# Shaping an antibody interface against an AlpA family phage regulatory protein

A helical surface that mixes nonpolar and charged side chains poses a chemical problem: a binder must cover the former while compensating any charge it removes from water. The target here, an AlpA family phage regulatory protein from Polymorphobacter glacialis, presents such a site to an antibody Fv. All structures and outcomes are computed predictions, and none is measured.

Target sequence: MNTAFDEGPRIYRAGQLYNVVGLKRNAIEQRMQQNDFPKPIILGPRSKGWLVHEVHSWLLERKAQRDATGQGHNPCPRPKARAG

Starting binder: VH: EVQLVESGAEVKKPGASVKVSCKASGYTFTLYFIHWVRQAPGQRLEWMGWITGGLGIIKYSQKFQDRVTITRDTSASTAYMELSSLRSEDTAIYYCARLMYILYLDSTFTVTLALDYWGQGTLVTVSS VL: QSALTQPASVSGSPGQSITISCTGTSSDIGKYNSVSWFQQHPGKAPKLMLYDVSKRASGVSSRFSGSKSGNTASLTISGLQAEDEADYYCSSSGDGLRLVFGGGTKLTVL

Predicted structure:
Amino acid sequence: MNTAFDEGPRIYRAGQLYNVVGLKRNAIEQRMQQNDFPKPIILGPRSKGWLVHEVHSWLLERKAQRDATGQGHNPCPRPKARAG
Amino acid sequence: EVQLVESGAEVKKPGASVKVSCKASGYTFTLYFIHWVRQAPGQRLEWMGWITGGLGIIKYSQKFQDRVTITRDTSASTAYMELSSLRSEDTAIYYCARLMYILYLDSTFTVTLALDYWGQGTLVTVSS
Amino acid sequence: QSALTQPASVSGSPGQSITISCTGTSSDIGKYNSVSWFQQHPGKAPKLMLYDVSKRASGVSSRFSGSKSGNTASLTISGLQAEDEADYYCSSSGDGLRLVFGGGTKLTVL
């Protein structure tokens, strides 16, 4: 059987990220400036990615906020299905 | 080397309150929920509630919602559980535990949830 | 909060296999695959053994396996050893990220 780890990718690149969280580039950048979204890691001189675990934690916090109060601080975007 | 270290045992009288701390180390505190679970002598594990590490969102079990307060301090990587109006039946070991999760991006938004690391437990004894 | 049903005790001899059941409802075990099993030795905190019905936690022996059918999850321990003697608890997710626990099963290794 599977390990405790998700067997999918460990890193989202920008194109994948926008589809997963349902936010456009500018919205994500604004949230990062306000410490309201995980910051990327640097993969190279012009290459960055986001740790999948951190993005999923952010999504789960939004779900928790909605489930606890009936509606979140901001509507949480629905994650899109993808191969892991 | 994830660790959750709880505060020491407490002896309380009926009607008093107790606050148990749970200091986390070895991981990024704001990325995980902390659950509180108690176990009375010879009894089952009983879920009390959770708090999210990031936003501090809280969910209480219906049984405890009128008497329990769960908080956290991100700068100290510590969660707290306070139980008020103590009764003799509140005598129990109080555990904190970290919620491990895996999010599957399918049409159902499936989430793995498991309490993967536990504190050592805090015995609270309520007696006259 | 509802409770999951486990047998109060189970026993086996070293080398044997045993199975512990955990029965819930269509609102927990029947609905979610977030079934966990915990081992608890006397005086110790619970230790996660299995999650998601059948996945082993890090460092847990392959002698521990799990399955689910309908509203019932099962923990199977093969090749019983003296150190397996402990209390075993199941848990399942409920709505709103709540948790539901079983009453526990005392495993005795004779």

Binder residues carry H: or L: for the heavy or light chain, and target residues have no prefix. Numbering is sequential along each chain. Each design modifies the incumbent, the best binder so far, and its mutations are carried forward only if it replaces that incumbent.

## 1. H:Tyr101→Phe

H:Tyr101, in CDR-H3, hydrogen-bonds to His53 and rests against His53, His56, Ser57 and Leu60. With phenylalanine there, the binder is predicted to end up binding worse. No reliable complex emerges, but since only the hydroxyl is removed, its hydrogen bond probably matters in this setting.

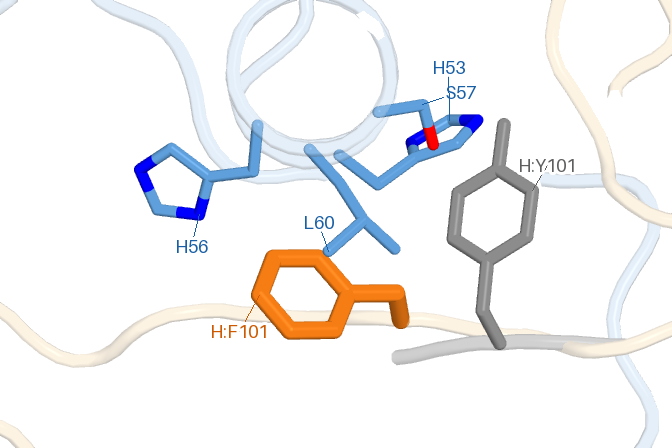
H:Tyr101→Phe, with the old side chain gray, the new one orange, and target residues His53, His56, Ser57 and Leu60 blue. Here and below, any dashes link polar atoms that lie close in one sampled model; some don't hold up in repeat predictions, and the text doesn't count them.

## 2. H:Thr52→Tyr + H:Leu55→Phe

Both CDR-H2 residues touch and hydrogen-bond to Glu61, H:Leu55 through a backbone bond. Per the model, the pair of mutations probably lowers affinity. The new contacts are uncertain; aromatic rings may crowd the loop around the glutamate.

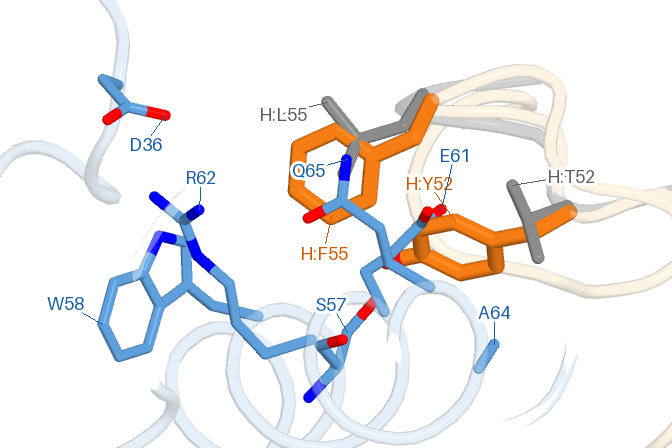
H:Thr52→Tyr + H:Leu55→Phe laid onto the incumbent's pose, near Asp36, Trp58, Glu61 and Gln65.

## 3. L:Tyr51→Phe

This framework tyrosine grazes Asn2, Ala4 and Phe5. For the binder carrying phenylalanine, predicted association is disfavored relative to the incumbent. Its placement is unresolved, and such faint original contacts do not explain the loss.

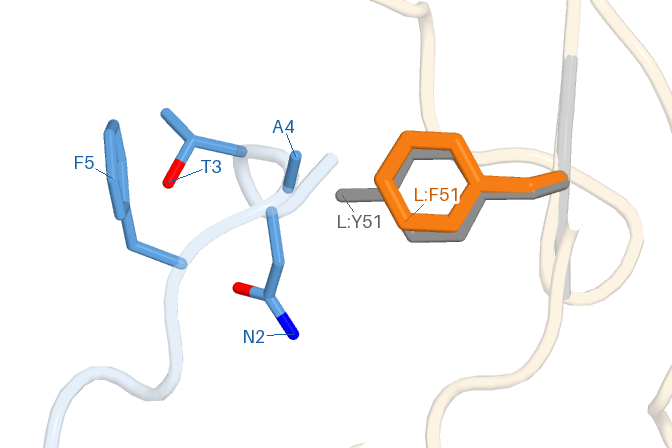
L:Tyr51→Phe laid onto the incumbent's pose, beside Asn2, Thr3, Ala4 and Phe5.

## 4. H:Leu103→Arg

H:Leu103, in CDR-H3, lies against His56 and Leu59. Swap in arginine and the result is a weaker predicted binder. No dependable geometry is obtained, though a long, charged side chain plausibly suits this partly nonpolar patch poorly.

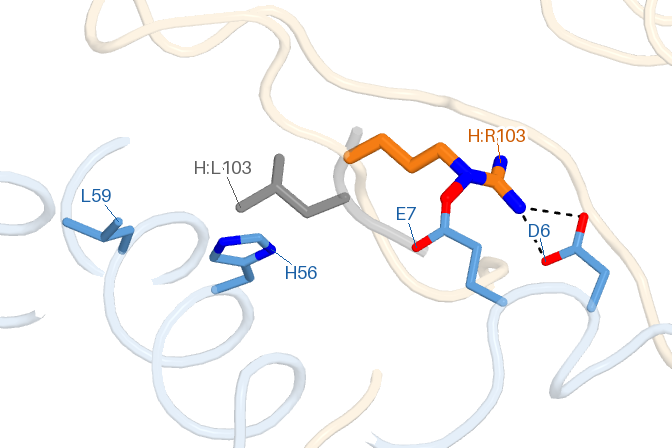
H:Leu103→Arg with Asp6, Glu7, His56 and Leu59.

## 5. H:Phe33→Tyr + H:Ile58→Val + L:Leu97→Met

H:Phe33 in CDR-H1 covers Leu60 and Ala64. H:Ile58 in CDR-H2 only brushes Ala68, as L:Leu97 in CDR-L3 does Leu60 and Lys63. When all three are altered, the modelled grip loosens. The arrangement is uncertain; a hydroxyl at the nonpolar H:Phe33 contact could be costly, but no mutation is isolated.

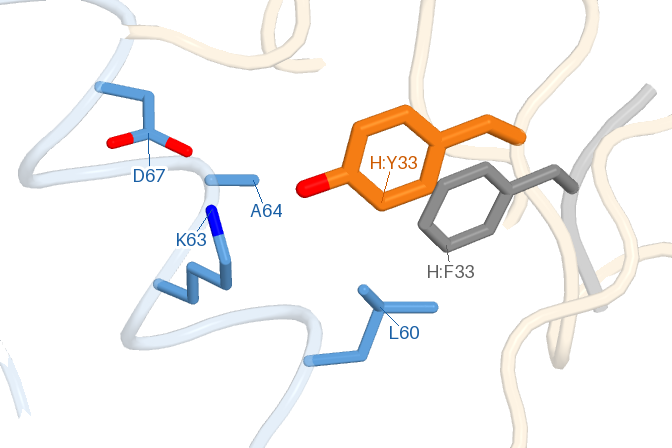
H:Phe33→Tyr with Leu60, Lys63, Ala64 and Asp67.

## 6. H:Leu55→Lys + H:Tyr101→Phe + H:Leu103→Ile

H:Leu55 meets Glu61, H:Tyr101 lies along the helix from His53 to Leu60, and H:Leu103 touches His56 and Leu59. With this combination, the binder is predicted to bind far better and becomes the incumbent.

In a shifted pose, H:Lys55 keeps the Glu61 contacts and adds a salt bridge to Asp36. H:Phe101 retains the ring's packing without the hydrogen bond, while H:Ile103 leaves Leu59 and gains a backbone hydrogen bond to His56. Elsewhere, H:Ile57 reaches Glu61, H:Gly54 loses its bond to Glu61, and H:Phe109 leaves Lys63. Since H:Tyr101→Phe alone is unfavorable, its partners probably offset or alter its effect, perhaps through the new charge pair.

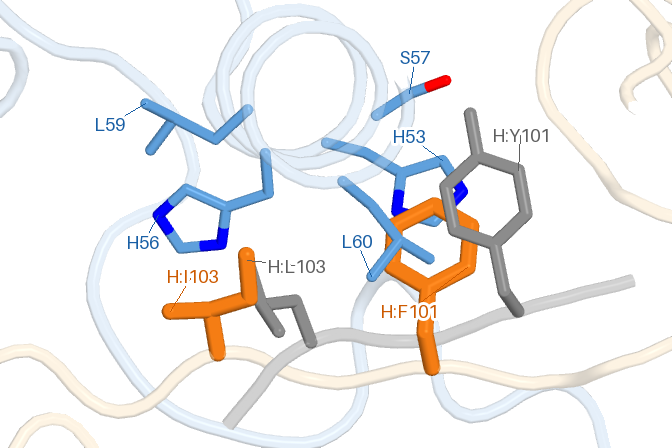
H:Tyr101→Phe + H:Leu103→Ile with His53, His56, Ser57, Leu59 and Leu60.

## 7. H:Leu31→Lys + L:Ser58→Ala + L:Asp95→Phe

H:Leu31 in CDR-H1 contacts Glu54 and Ser57, with a backbone hydrogen bond to the latter. L:Ser58 (CDR-L2) and L:Asp95 (CDR-L3) make no lasting target contact. Per the model, these mutations probably lower affinity sharply. Without a trustworthy structure, disruption at H:Leu31 cannot be separated from indirect light-chain effects.

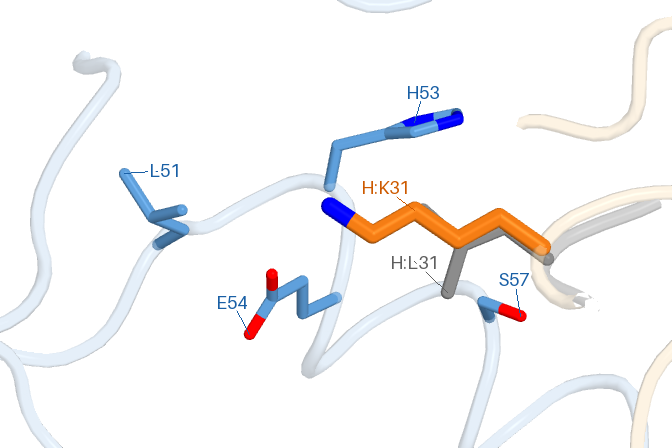
H:Leu31→Lys laid onto the incumbent's pose, near Leu51, His53, Glu54 and Ser57.

## 8. H:Trp50→Ser + H:Lys55→His + L:Gly96→Tyr

In CDR-H2, H:Trp50 rests on Ala64 and H:Lys55 pairs with Asp36; L:Gly96 in CDR-L3 skims Asp67. For the binder carrying these mutations, computed association is disfavored relative to the incumbent.

The pose moves, and L:Tyr96 contacts Leu60, Lys63 and Ala64, hydrogen-bonding to the backbone of Leu60 and Ala64. However, H:Ser50 loses contact, H:His55 lacks the salt bridge, and H:Tyr32 no longer bonds to His53. The losses apparently outweigh the additions.

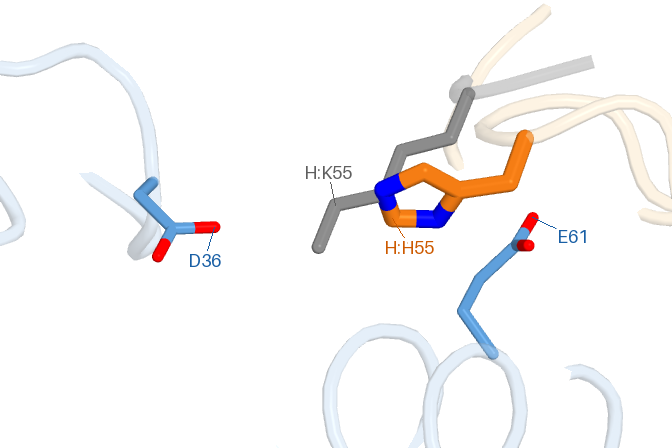
H:Lys55→His with Asp36 and Glu61.

## 9. H:Trp50→Ile

Here the tryptophan over Ala64 changes alone. Swap in isoleucine and the expected result is a much weaker binder. H:Ile50 makes no stable target contact, and as the pose shifts, H:Phe33 slips from Ala64 to Glu61 and H:Tyr32 loses its His53 bond. Backbone hydrogen bonds form elsewhere, but the large indole seems important for seating the interface.

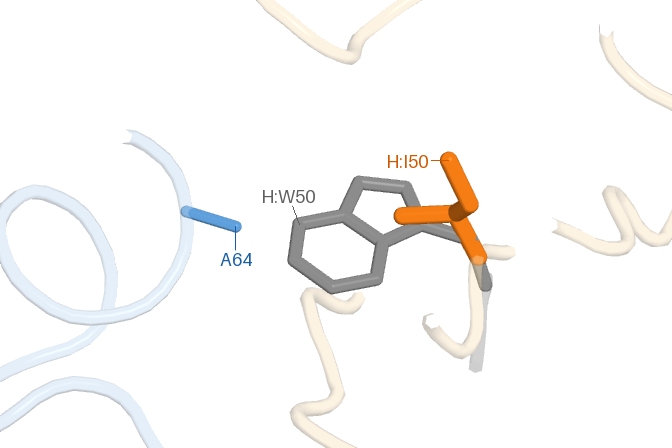
H:Trp50→Ile beside Ala64.

## 10. H:Ile102→Thr

In the incumbent, this CDR-H3 isoleucine makes only glancing contact with Thr3. Altering it to threonine greatly loosens the predicted grip. No clear binding mode remains, and the original contact is too slight to explain why.

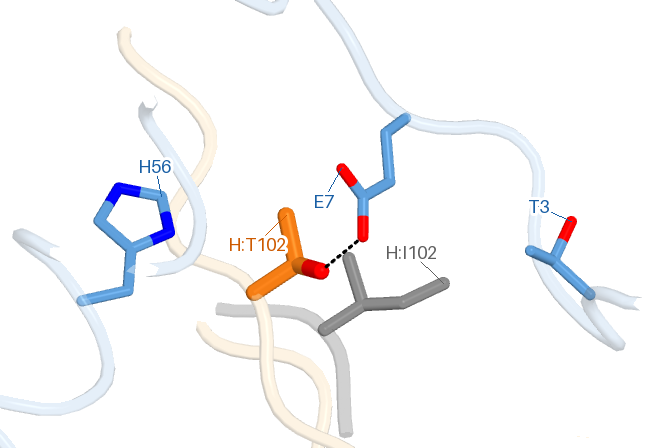
H:Ile102→Thr with Thr3, Glu7 and His56.

## 11. H:Tyr32→Ser + H:Lys55→Leu

H:Tyr32 in CDR-H1 touches and hydrogen-bonds to His53, while H:Lys55 engages Asp36 and Glu61. With both replaced, the binder is predicted to end up binding far worse. Its contacts are unresolved, but serine lacks the ring's reach and leucine cannot form a salt bridge, so either may contribute.

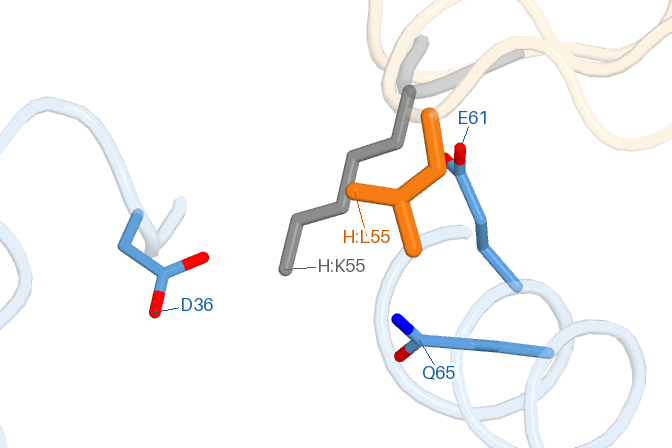
H:Lys55→Leu with Asp36, Glu61 and Gln65.

## 12. H:Lys59→His + L:Gly96→Arg

H:Lys59 in CDR-H2 hydrogen-bonds to the backbone of Asp67, a residue L:Gly96 scarcely reaches. Per the model, this pair probably lowers affinity. In a shifted pose, L:Arg96 lies against Asp67 without a salt bridge, H:His59 disengages, and H:Phe33 leaves Ala64. The new packing presumably fails to repay these losses.

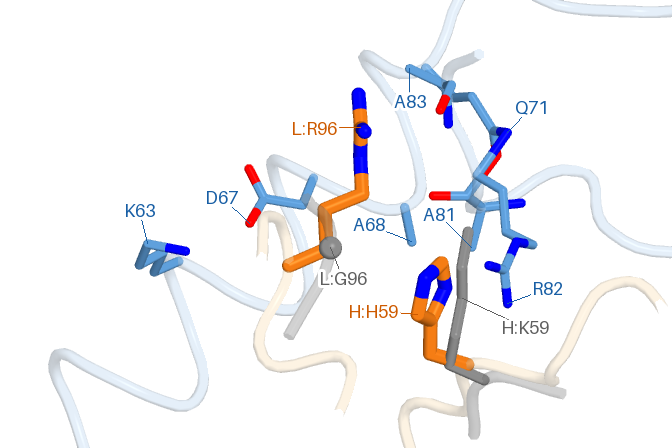
H:Lys59→His + L:Gly96→Arg near Lys63, Asp67, Ala68 and Gln71.

## 13. H:Leu31→Ile + H:Ile58→Leu + H:Ile103→Leu

H:Leu31 and H:Ile103 make packing contacts and backbone hydrogen bonds at Ser57 and His56 respectively, while H:Ile58 grazes Ala68. For the binder carrying these isomer exchanges, predicted association is strongly disfavored relative to the incumbent. The complex is poorly defined; altered branching might disturb the backbone bonds, though no single mutation can be blamed.

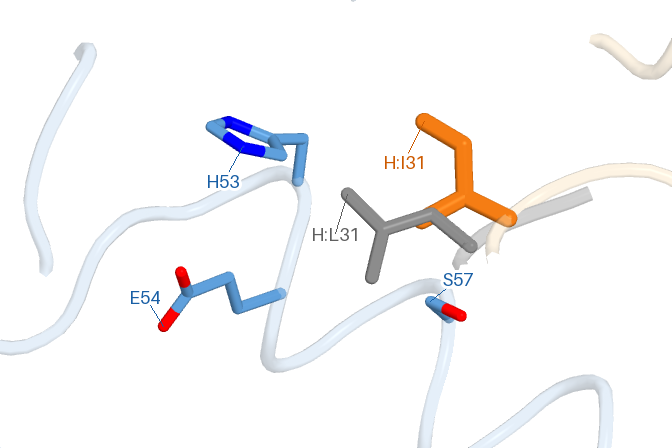
H:Leu31→Ile with His53, Glu54 and Ser57.

## 14. H:Gly54→Arg

H:Gly54, in CDR-H2, has only marginal contact with Glu61. Swap in arginine and the design ends up a stronger predicted binder, replacing the incumbent.

H:Arg54 forms salt bridges with Asp36 and Glu61 and hydrogen-bonds to the Asn35 backbone, while an adjusted pose brings L:Leu97 against Ala64. The gain likely reflects a long side chain delivering positive charge and hydrogen-bond donors to an acidic patch.

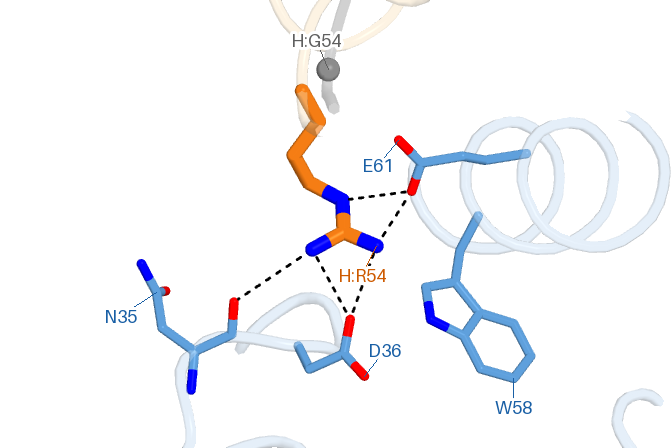
H:Gly54→Arg with Asn35, Asp36, Trp58 and Glu61.

## 15. L:Gly94→Ala + L:Leu97→Met

In CDR-L3, L:Gly94 has no persistent target contact, whereas L:Leu97 now lies against Leu60, Lys63 and Ala64. Altering both tightens the modelled grip, and this design becomes the incumbent.

The pose shifts, yet L:Met97 touches the same residues and L:Ala94 remains uninvolved, so the contacts leave the gain unexplained. Flexible methionine may fit more closely, or alanine may steady the loop. The methionine also appears in the unfavorable design 5, so any benefit may depend on context.

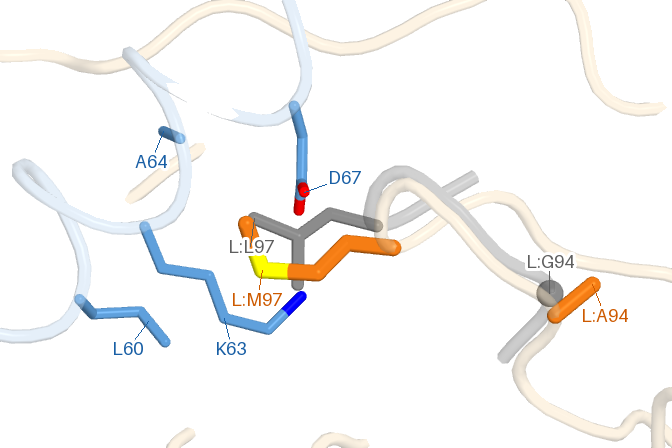
L:Gly94→Ala + L:Leu97→Met with Leu60, Lys63, Ala64 and Asp67.

## 16. H:Phe33→Gly

H:Phe33 still covers Leu60 and Ala64. With glycine there, the binder is predicted to bind far worse. No settled complex results; removing the ring probably uncovers the nonpolar patch and makes CDR-H1 more flexible.

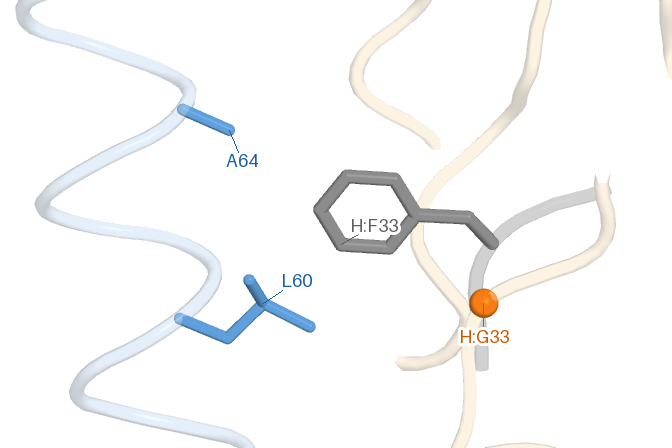
H:Phe33→Gly with Leu60 and Ala64.

## What the target asks of a binder

Design 15 is the best overall, with predicted binding far better than the start. It carries H:Gly54→Arg + H:Leu55→Lys + H:Tyr101→Phe + H:Leu103→Ile + L:Gly94→Ala + L:Leu97→Met.

Final binder: VH: EVQLVESGAEVKKPGASVKVSCKASGYTFTLYFIHWVRQAPGQRLEWMGWITGRKGIIKYSQKFQDRVTITRDTSASTAYMELSSLRSEDTAIYYCARLMFIIYLDSTFTVTLALDYWGQGTLVTVSS VL: QSALTQPASVSGSPGQSITISCTGTSSDIGKYNSVSWFQQHPGKAPKLMLYDVSKRASGVSSRFSGSKSGNTASLTISGLQAEDEADYYCSSSADGMRLVFGGGTKLTVL

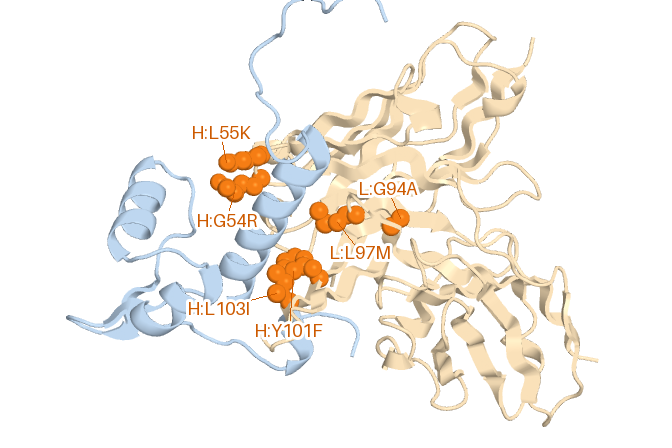
The final complex, with the target pale blue, the binder pale orange, and side chains that differ from the start as orange spheres.

The predictions favor nonpolar cover over Leu60 and Ala64, supplied by aromatic H:Phe33 and H:Trp50 alongside L:Met97, and extended toward His56 by H:Phe101 and H:Ile103. Beside it, they favor long cationic side chains, H:Arg54 and H:Lys55, facing Asp36 and Glu61. H:Leu31, H:Tyr32 and H:Lys59 retain hydrogen bonds along the helix. Among the adopted mutations, only H:Gly54→Arg shows a benefit on its own.

The predictions argue against shrinking H:Phe33 or H:Trp50, making H:Ile102 polar, placing arginine at heavy-chain position 103, or removing the L:Tyr51 hydroxyl. Positive charge accompanies improvement only where it pairs with the Asp36 and Glu61 patch, and added contacts are disfavored when they come at the expense of the packing over Ala64.